How can a nanobody grip a largely helical surface where greasy side chains lie among amides and charges? It has to cover the former without leaving the latter short of partners. The target here is a STAS domain-containing protein from Thiomicrospira.

Target sequence: MSSQVTLPENLTIHHINDHFAELKQSILSENENLVFDAGQIDSIDTSGLQMLLALVENLKSREVSFNWQNVNSTLKDNALNIGLVSQLQLQ

Starting nanobody: QVQLQESGGGLVQAGGSLRLSCKASGISISRAIMTWYRQAPGKERELVALIKVNGTTRTVDSVKGRFTISRDNVQNTVYLEMNNLKPEDTAVYYCNAIDTRTLDEYWGQGTQVTVSS

The two are predicted to dock like this:
Amino acid sequence: MSSQVTLPENLTIHHINDHFAELKQSILSENENLVFDAGQIDSIDTSGLQMLLALVENLKSREVSFNWQNVNSTLKDNALNIGLVSQLQLQ
Amino acid sequence: QVQLQESGGGLVQAGGSLRLSCKASGISISRAIMTWYRQAPGKERELVALIKVNGTTRTVDSVKGRFTISRDNVQNTVYLEMNNLKPEDTAVYYCNAIDTRTLDEYWGQGTQVTVSS
Repeated sequence: MSSQVTLPENLTIHHINDHFAELKQSILSENENLVFDAGQIDSIDTSGLQMLLALVENLKSREVSFNWQNVNSTLKDNALNIGLVSQLQLQ
Repeated sequence: QVQLQESGGGLVQAGGSLRLSCKASGISISRAIMTWYRQAPGKERELVALIKVNGTTRTVDSVKGRFTISRDNVQNTVYLEMNNLKPEDTAVYYCNAIDTRTLDEYWGQGTQVTVSS
């Protein structure tokens, strides 16, 4: 049974602390399969991308599979600009 | 208790070079995403470069080709080698760590870099 984690609208340095604790808890409690829902993301900066990278690296280190739903241009373009598309598995 | 201690900042002329160090204790940098951030006066803190757990690196376009992040897992130290410095690189540089096993985040106190023209 897979779990879905809905990413918040603002993944920026101003908002990241508000969301990271909840996202951290969701990721650490999952041990089977996880789906990131990116459909609500309206803004993301490099701090938000660093957080996503950390979540993904945690899942990889525990061999928990994951995939993405509703990836939008905001997420893709910002991940491309810093070169994280493949590390985040956003192909 | 985790500590990140930056060093190596200072005053340098445009075109010059500096090497920043971030000594970590209480955490193994080999399992963390290690990142350099900077914050210029009146600006938001921004990511400059990171090194992933597998040792590969990313740098932002504004410093690409000029800044290099590296690490020494034995000394538990992360470096930022900064070349061809410009006045717009003037900022406080912060070391950041996210432990990929616990997802805990840690910050250093920062080191000032001032580039004069």

Every structure and binding outcome here is computed, not measured. Numbering runs sequentially along each chain, not by an antibody scheme. Substituted residues are the binder's, and the residues they touch are the target's. The template is the best design so far.

## Trial 1

Q: N96 hydrogen-bonds to target Q50, while L103 nestles among K24, I27, L28, A54, L55 and N58. What is the net effect of N96L+L103F, both in CDR3?

A: A large predicted loss, with no reliable pose. Leucine cannot make the hydrogen bond, and phenylalanine may crowd the pocket.

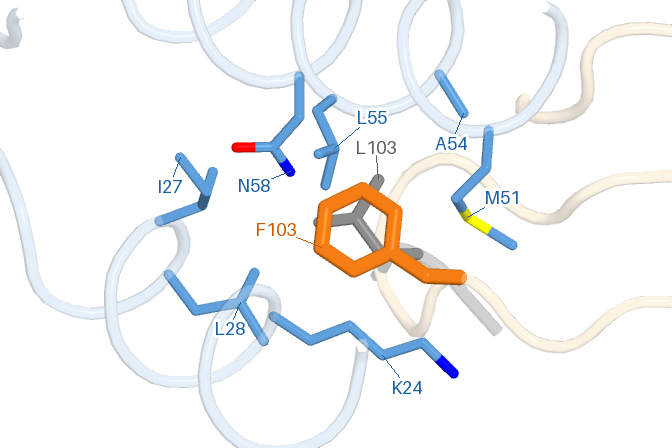
L103F near target I27, L28 and L55, with the old side chain gray, the new orange and target residues blue. Only one of the repeated predictions is pictured each time, with dashes for its possible hydrogen bonds; the text follows the consensus of the predictions, so the two can differ.

## Trial 2

Q: I33 in CDR1 touches L53 and A54; I98 in CDR3 touches Q50 and A54. Is I33L+I98D likely to harm binding?

A: Yes, severely, by prediction. No dependable pose emerges, perhaps because burying aspartate's charge is costly.

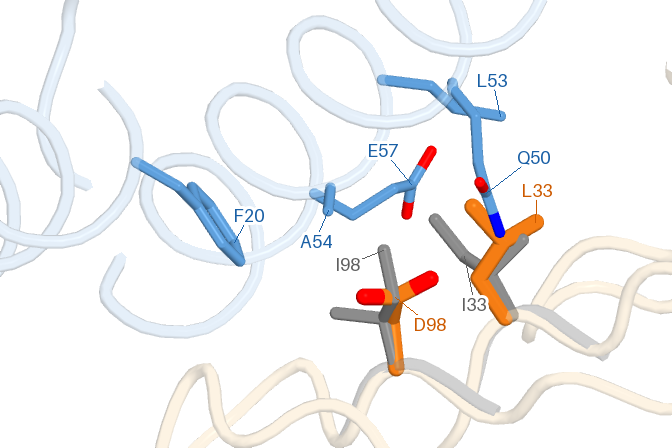
I33L+I98D laid onto the earlier pose, near target Q50, L53 and A54.

## Trial 3

Q: T35 in CDR1 and N96 both hydrogen-bond to Q50. What's the verdict on T35Y+N96Y?

A: Very unfavourable, with much weaker predicted binding and no convincing pose. Two rings probably cannot fit around Q50.

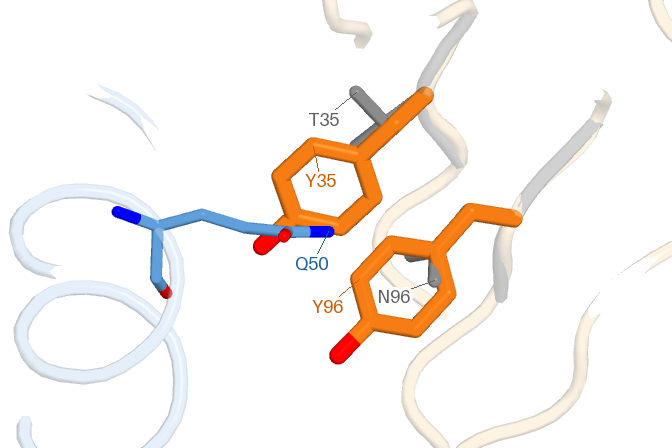
T35Y+N96Y laid onto the earlier pose, beside target Q50.

## Trial 4

Q: R58 in CDR2 hydrogen-bonds to Q87 and the G83 backbone; E105 in CDR3 grazes N17, F20 and Q50. Is binding stronger or weaker with R58E+E105M?

A: Stronger, as modelled, and this becomes the template. E58 trades those bonds for contact with I82, while M105, I98 and L103 all settle against target F20. Covering that ring may explain the gain, though neither substitution is tested alone.

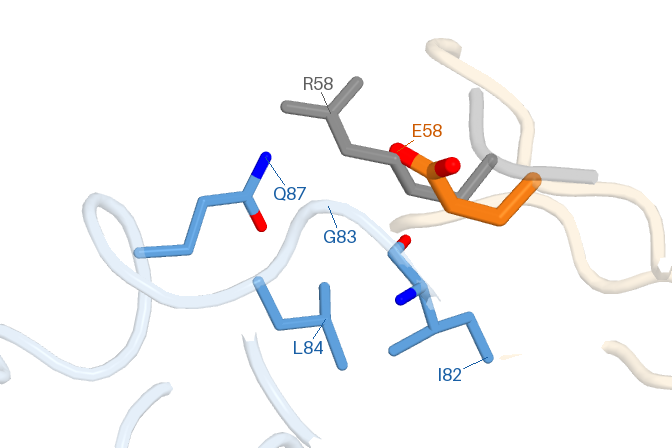
R58E near target I82, G83 and Q87.

## Trial 5

Q: I98 touches F20, Q50 and A54, and L103 fills its pocket. What is the net effect of I98R+L103Q?

A: A large computed loss. The pose changes, putting R98 on L53 and Q103 by G83, L84 and Q87. Polar replacements seem ill-suited to the original greasy patch.

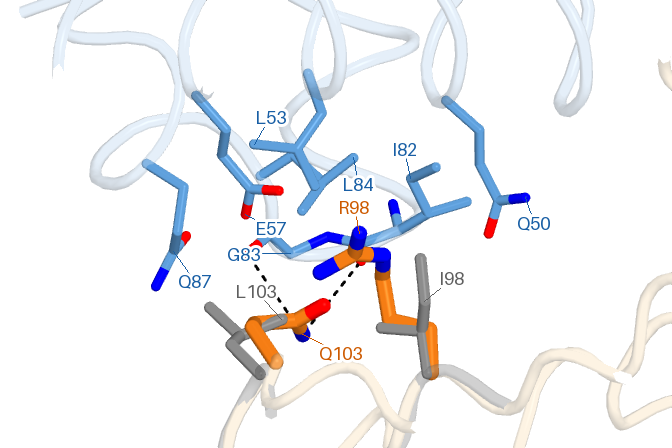
I98R+L103Q near target L53, G83 and Q87, with the old binder laid onto the new pose.

## Trial 6

Q: I33 rests on L53 and A54; T100 in CDR3 touches E57, its backbone bonding to target N58. Is I33V+T100E likely to be harmful?

A: Yes, predicted binding falls sharply. V33 only brushes L53. E100 keeps the backbone bond and reaches S61, but sits near E57, which probably repels it.

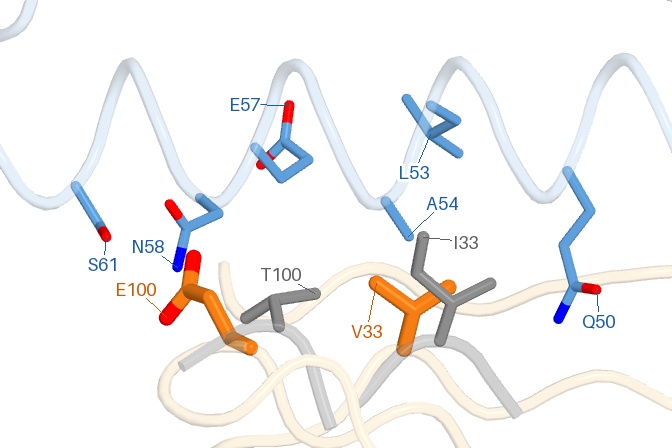
I33V+T100E near target L53, E57 and S61.

## Trial 7

Q: T35 and N96 share target Q50 as a hydrogen-bond partner. What's the verdict on T35H+N96Y?

A: Strongly unfavourable in the prediction. Both bonds vanish, as does the one from binder Y37 to Q50, suggesting that bulky rings disrupt the whole network.

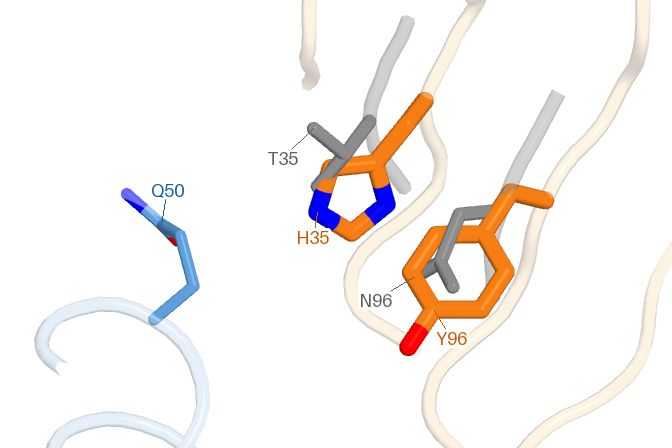
T35H+N96Y around target Q50.

## Trial 8

Q: T35 bonds to Q50, and L103 lies in its largely nonpolar pocket. Does T35H+L103D bind more strongly or more weakly?

A: Far more weakly, by prediction. With no trustworthy pose, a buried charge and crowding at Q50 are only plausible explanations.

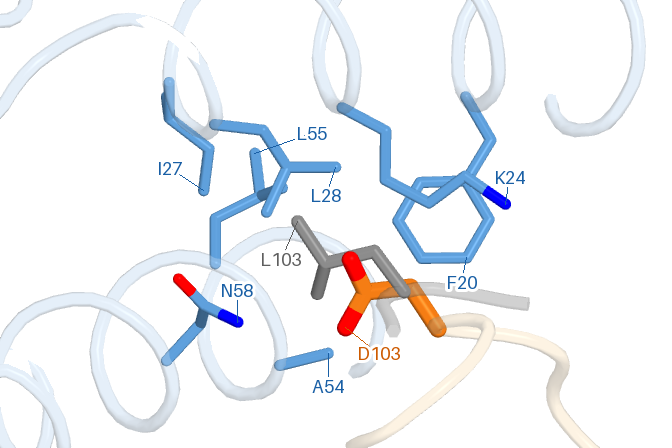
L103D with target F20, I27, L28 and L55.

## Trial 9

Q: N96 bonds to Q50, and L103 spans the pocket from F20 to N58. What is the net effect of N96S+L103I?

A: A large modelled loss. S96 keeps the bond, but I103 loses F20, I27 and A54. The pocket apparently selects for shape as well as greasiness.

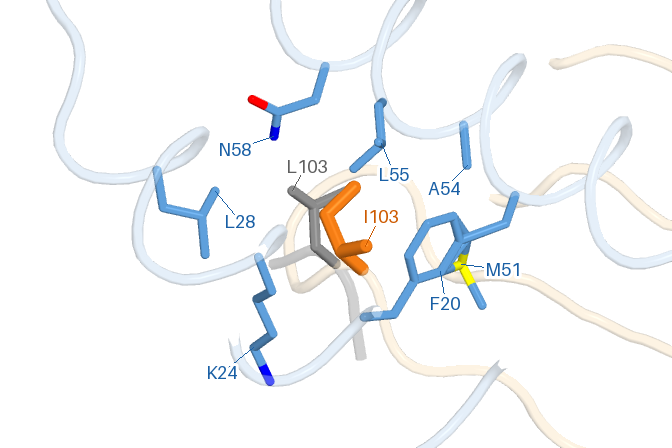
L103I among target K24, L28, L55 and N58.

## Trial 10

Q: T100 leans on E57, and both it and its CDR3 neighbour R101 bond to N58 through their backbones. Is T100S+R101L likely to be harmful?

A: Yes, weaker binding is expected. Both backbone bonds survive, but S100 leaves E57, so threonine's methyl group may supply useful packing.

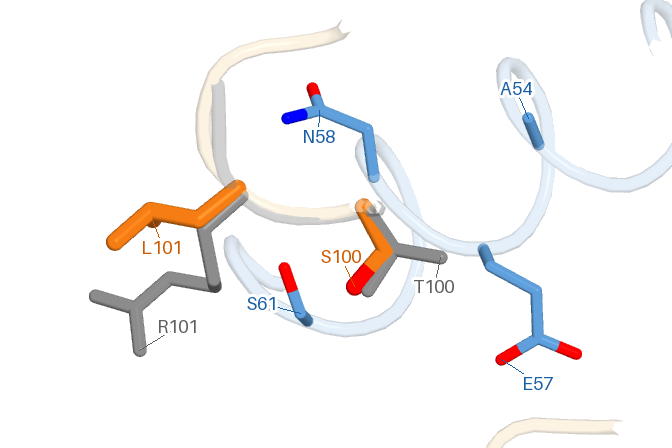
T100S+R101L near target E57 and N58.

## Trial 11

Q: T35 bonds to Q50, while L103 reaches I27, L28 and L55, among others. What's the verdict on T35S+L103S?

A: Unfavourable, with far weaker computed binding. S35 retains its bond, but S103 touches only F20 and K24. The underfilled pocket is the likelier cause.

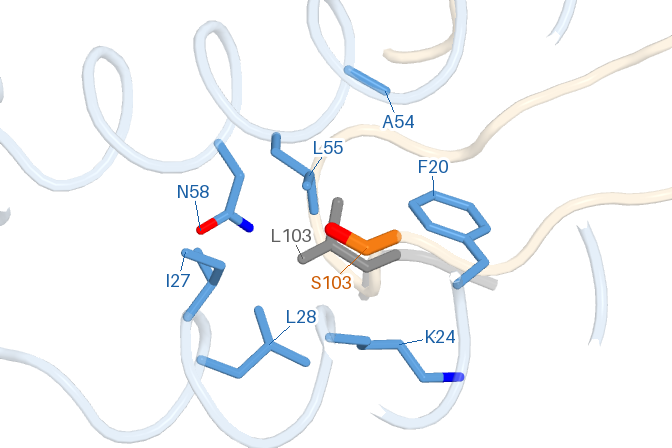
L103S with target F20, K24, L28 and L55.

## Trial 12

Q: T56 in CDR2 skims Q87, and T100 contacts E57 and N58. Pick the word for binding with T56I+T100L: stronger or weaker?

A: Stronger, by prediction, and both substitutions join the template. L100 adds contact with A54, although binder R101 loses its bond to N58. I56 makes no lasting contact, so leucine's extra packing is a plausible but unproven cause.

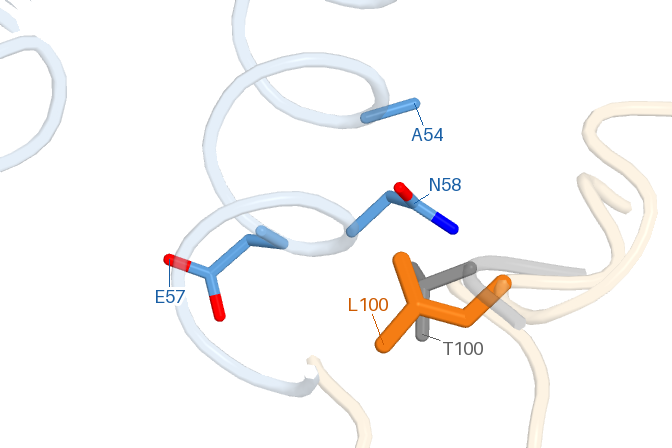
T100L beside target A54, E57 and N58.

## Trial 13

Q: T35 bonds to Q50, and M105 now covers I16 and F20. What is the net effect of T35L+M105S?

A: A large predicted loss. Both new residues merely graze Q50. Giving up a hydrogen bond and nonpolar cover together probably accounts for it.

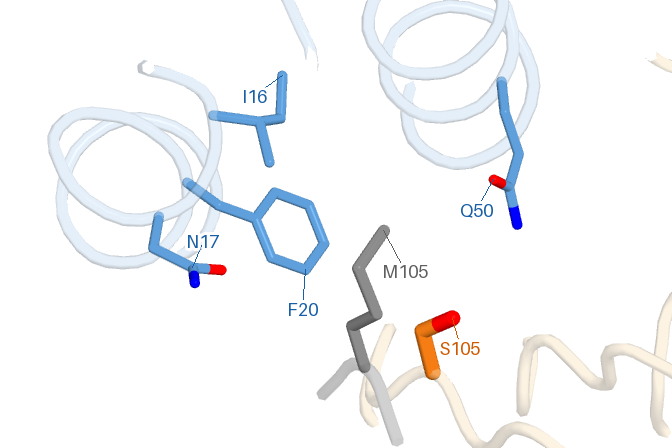
M105S near target I16, F20 and Q50.

## Trial 14

Q: Binder E58 now touches L84 and bonds to Q87; N96 bonds to Q50. Is E58M+N96K likely to be harmful?

A: No, it is predicted to be about neutral, and the template stays. M58 hardly reaches I82, while K96 both bonds to and lies against Q50. A loss and a gain may cancel.

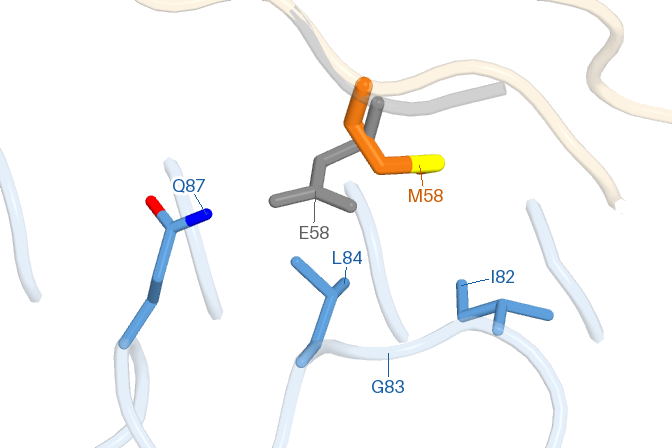
E58M near target I82, L84 and Q87.

## Trial 15

Q: L100 contacts A54, E57 and N58, and L103 occupies the adjoining pocket. What's the verdict on L100K+L103F?

A: Highly unfavourable, as computed, with no credible pose. Lysine could in principle pair with E57, so suspicion falls on phenylalanine's bulk, though the effects cannot be separated.

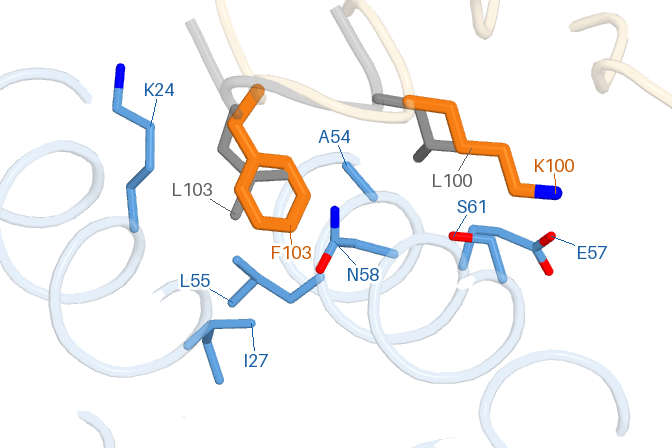
L100K+L103F with target I27, A54, L55 and E57.

## Trial 16

Q: I33 touches L53, A54 and E57; binder E58 touches L84 and bonds to Q87. Is binding stronger or weaker with I33L+E58Q?

A: Stronger in the prediction, so both are kept. L33 holds L53 and A54. Q58 retains L84 and Q87, adds contact with I82 and G83, and bonds to the I82 backbone. Its amide can donate a hydrogen bond where glutamate cannot, which may explain the gain.

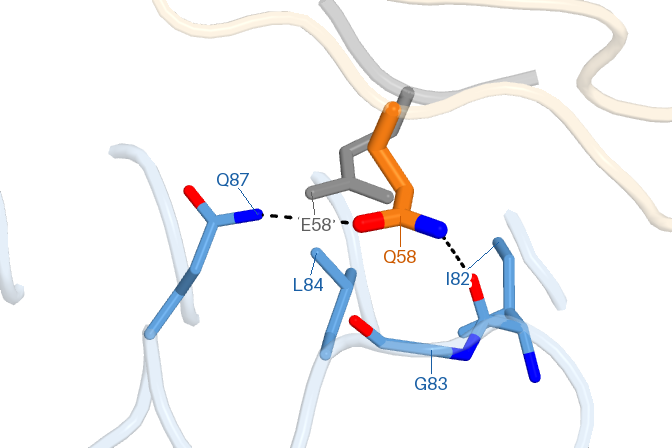
E58Q with target I82, G83, L84 and Q87.

## What this target wants

The best design carries I33L+T56I+R58Q+T100L+E105M and is predicted to bind far better than the start, with a confidently modelled interface.

Final sequence: QVQLQESGGGLVQAGGSLRLSCKASGISISRALMTWYRQAPGKERELVALIKVNGITQTVDSVKGRFTISRDNVQNTVYLEMNNLKPEDTAVYYCNAIDLRTLDMYWGQGTQVTVSS

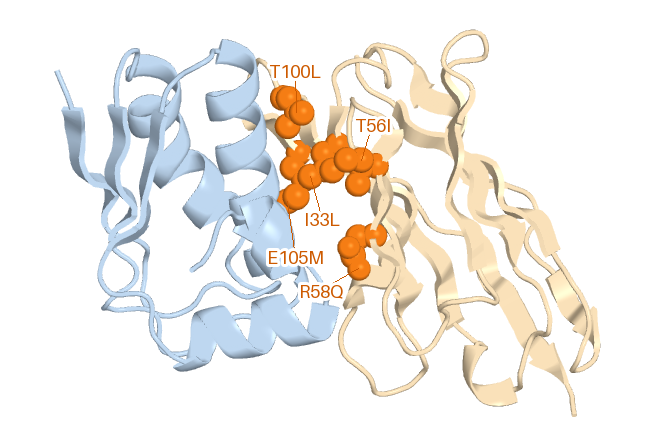
The final complex, with the target pale blue, the binder pale orange and substituted side chains as orange spheres.

The predictions favour nonpolar CDR3 side chains around a polar centre, though substitutions come in pairs, so individual roles are inferred. Binder L103 fills the pocket lined by target F20, I27, L28 and L55, and every variant replacing it fares far worse. Binder I98 and M105 cover F20, while L33 and L100 cover A54.

Target Q50 appears to want hydrogen-bond partners at binder positions 35, 37 and 96. At the edges, binder Q58 suits the target's I82 backbone and Q87, and binder D104 pairs with target K24.

The predictions argue against rings at binder positions 35 and 96, charge at 98, an acid or a smaller residue at 100, and polar or reshaped side chains at 103.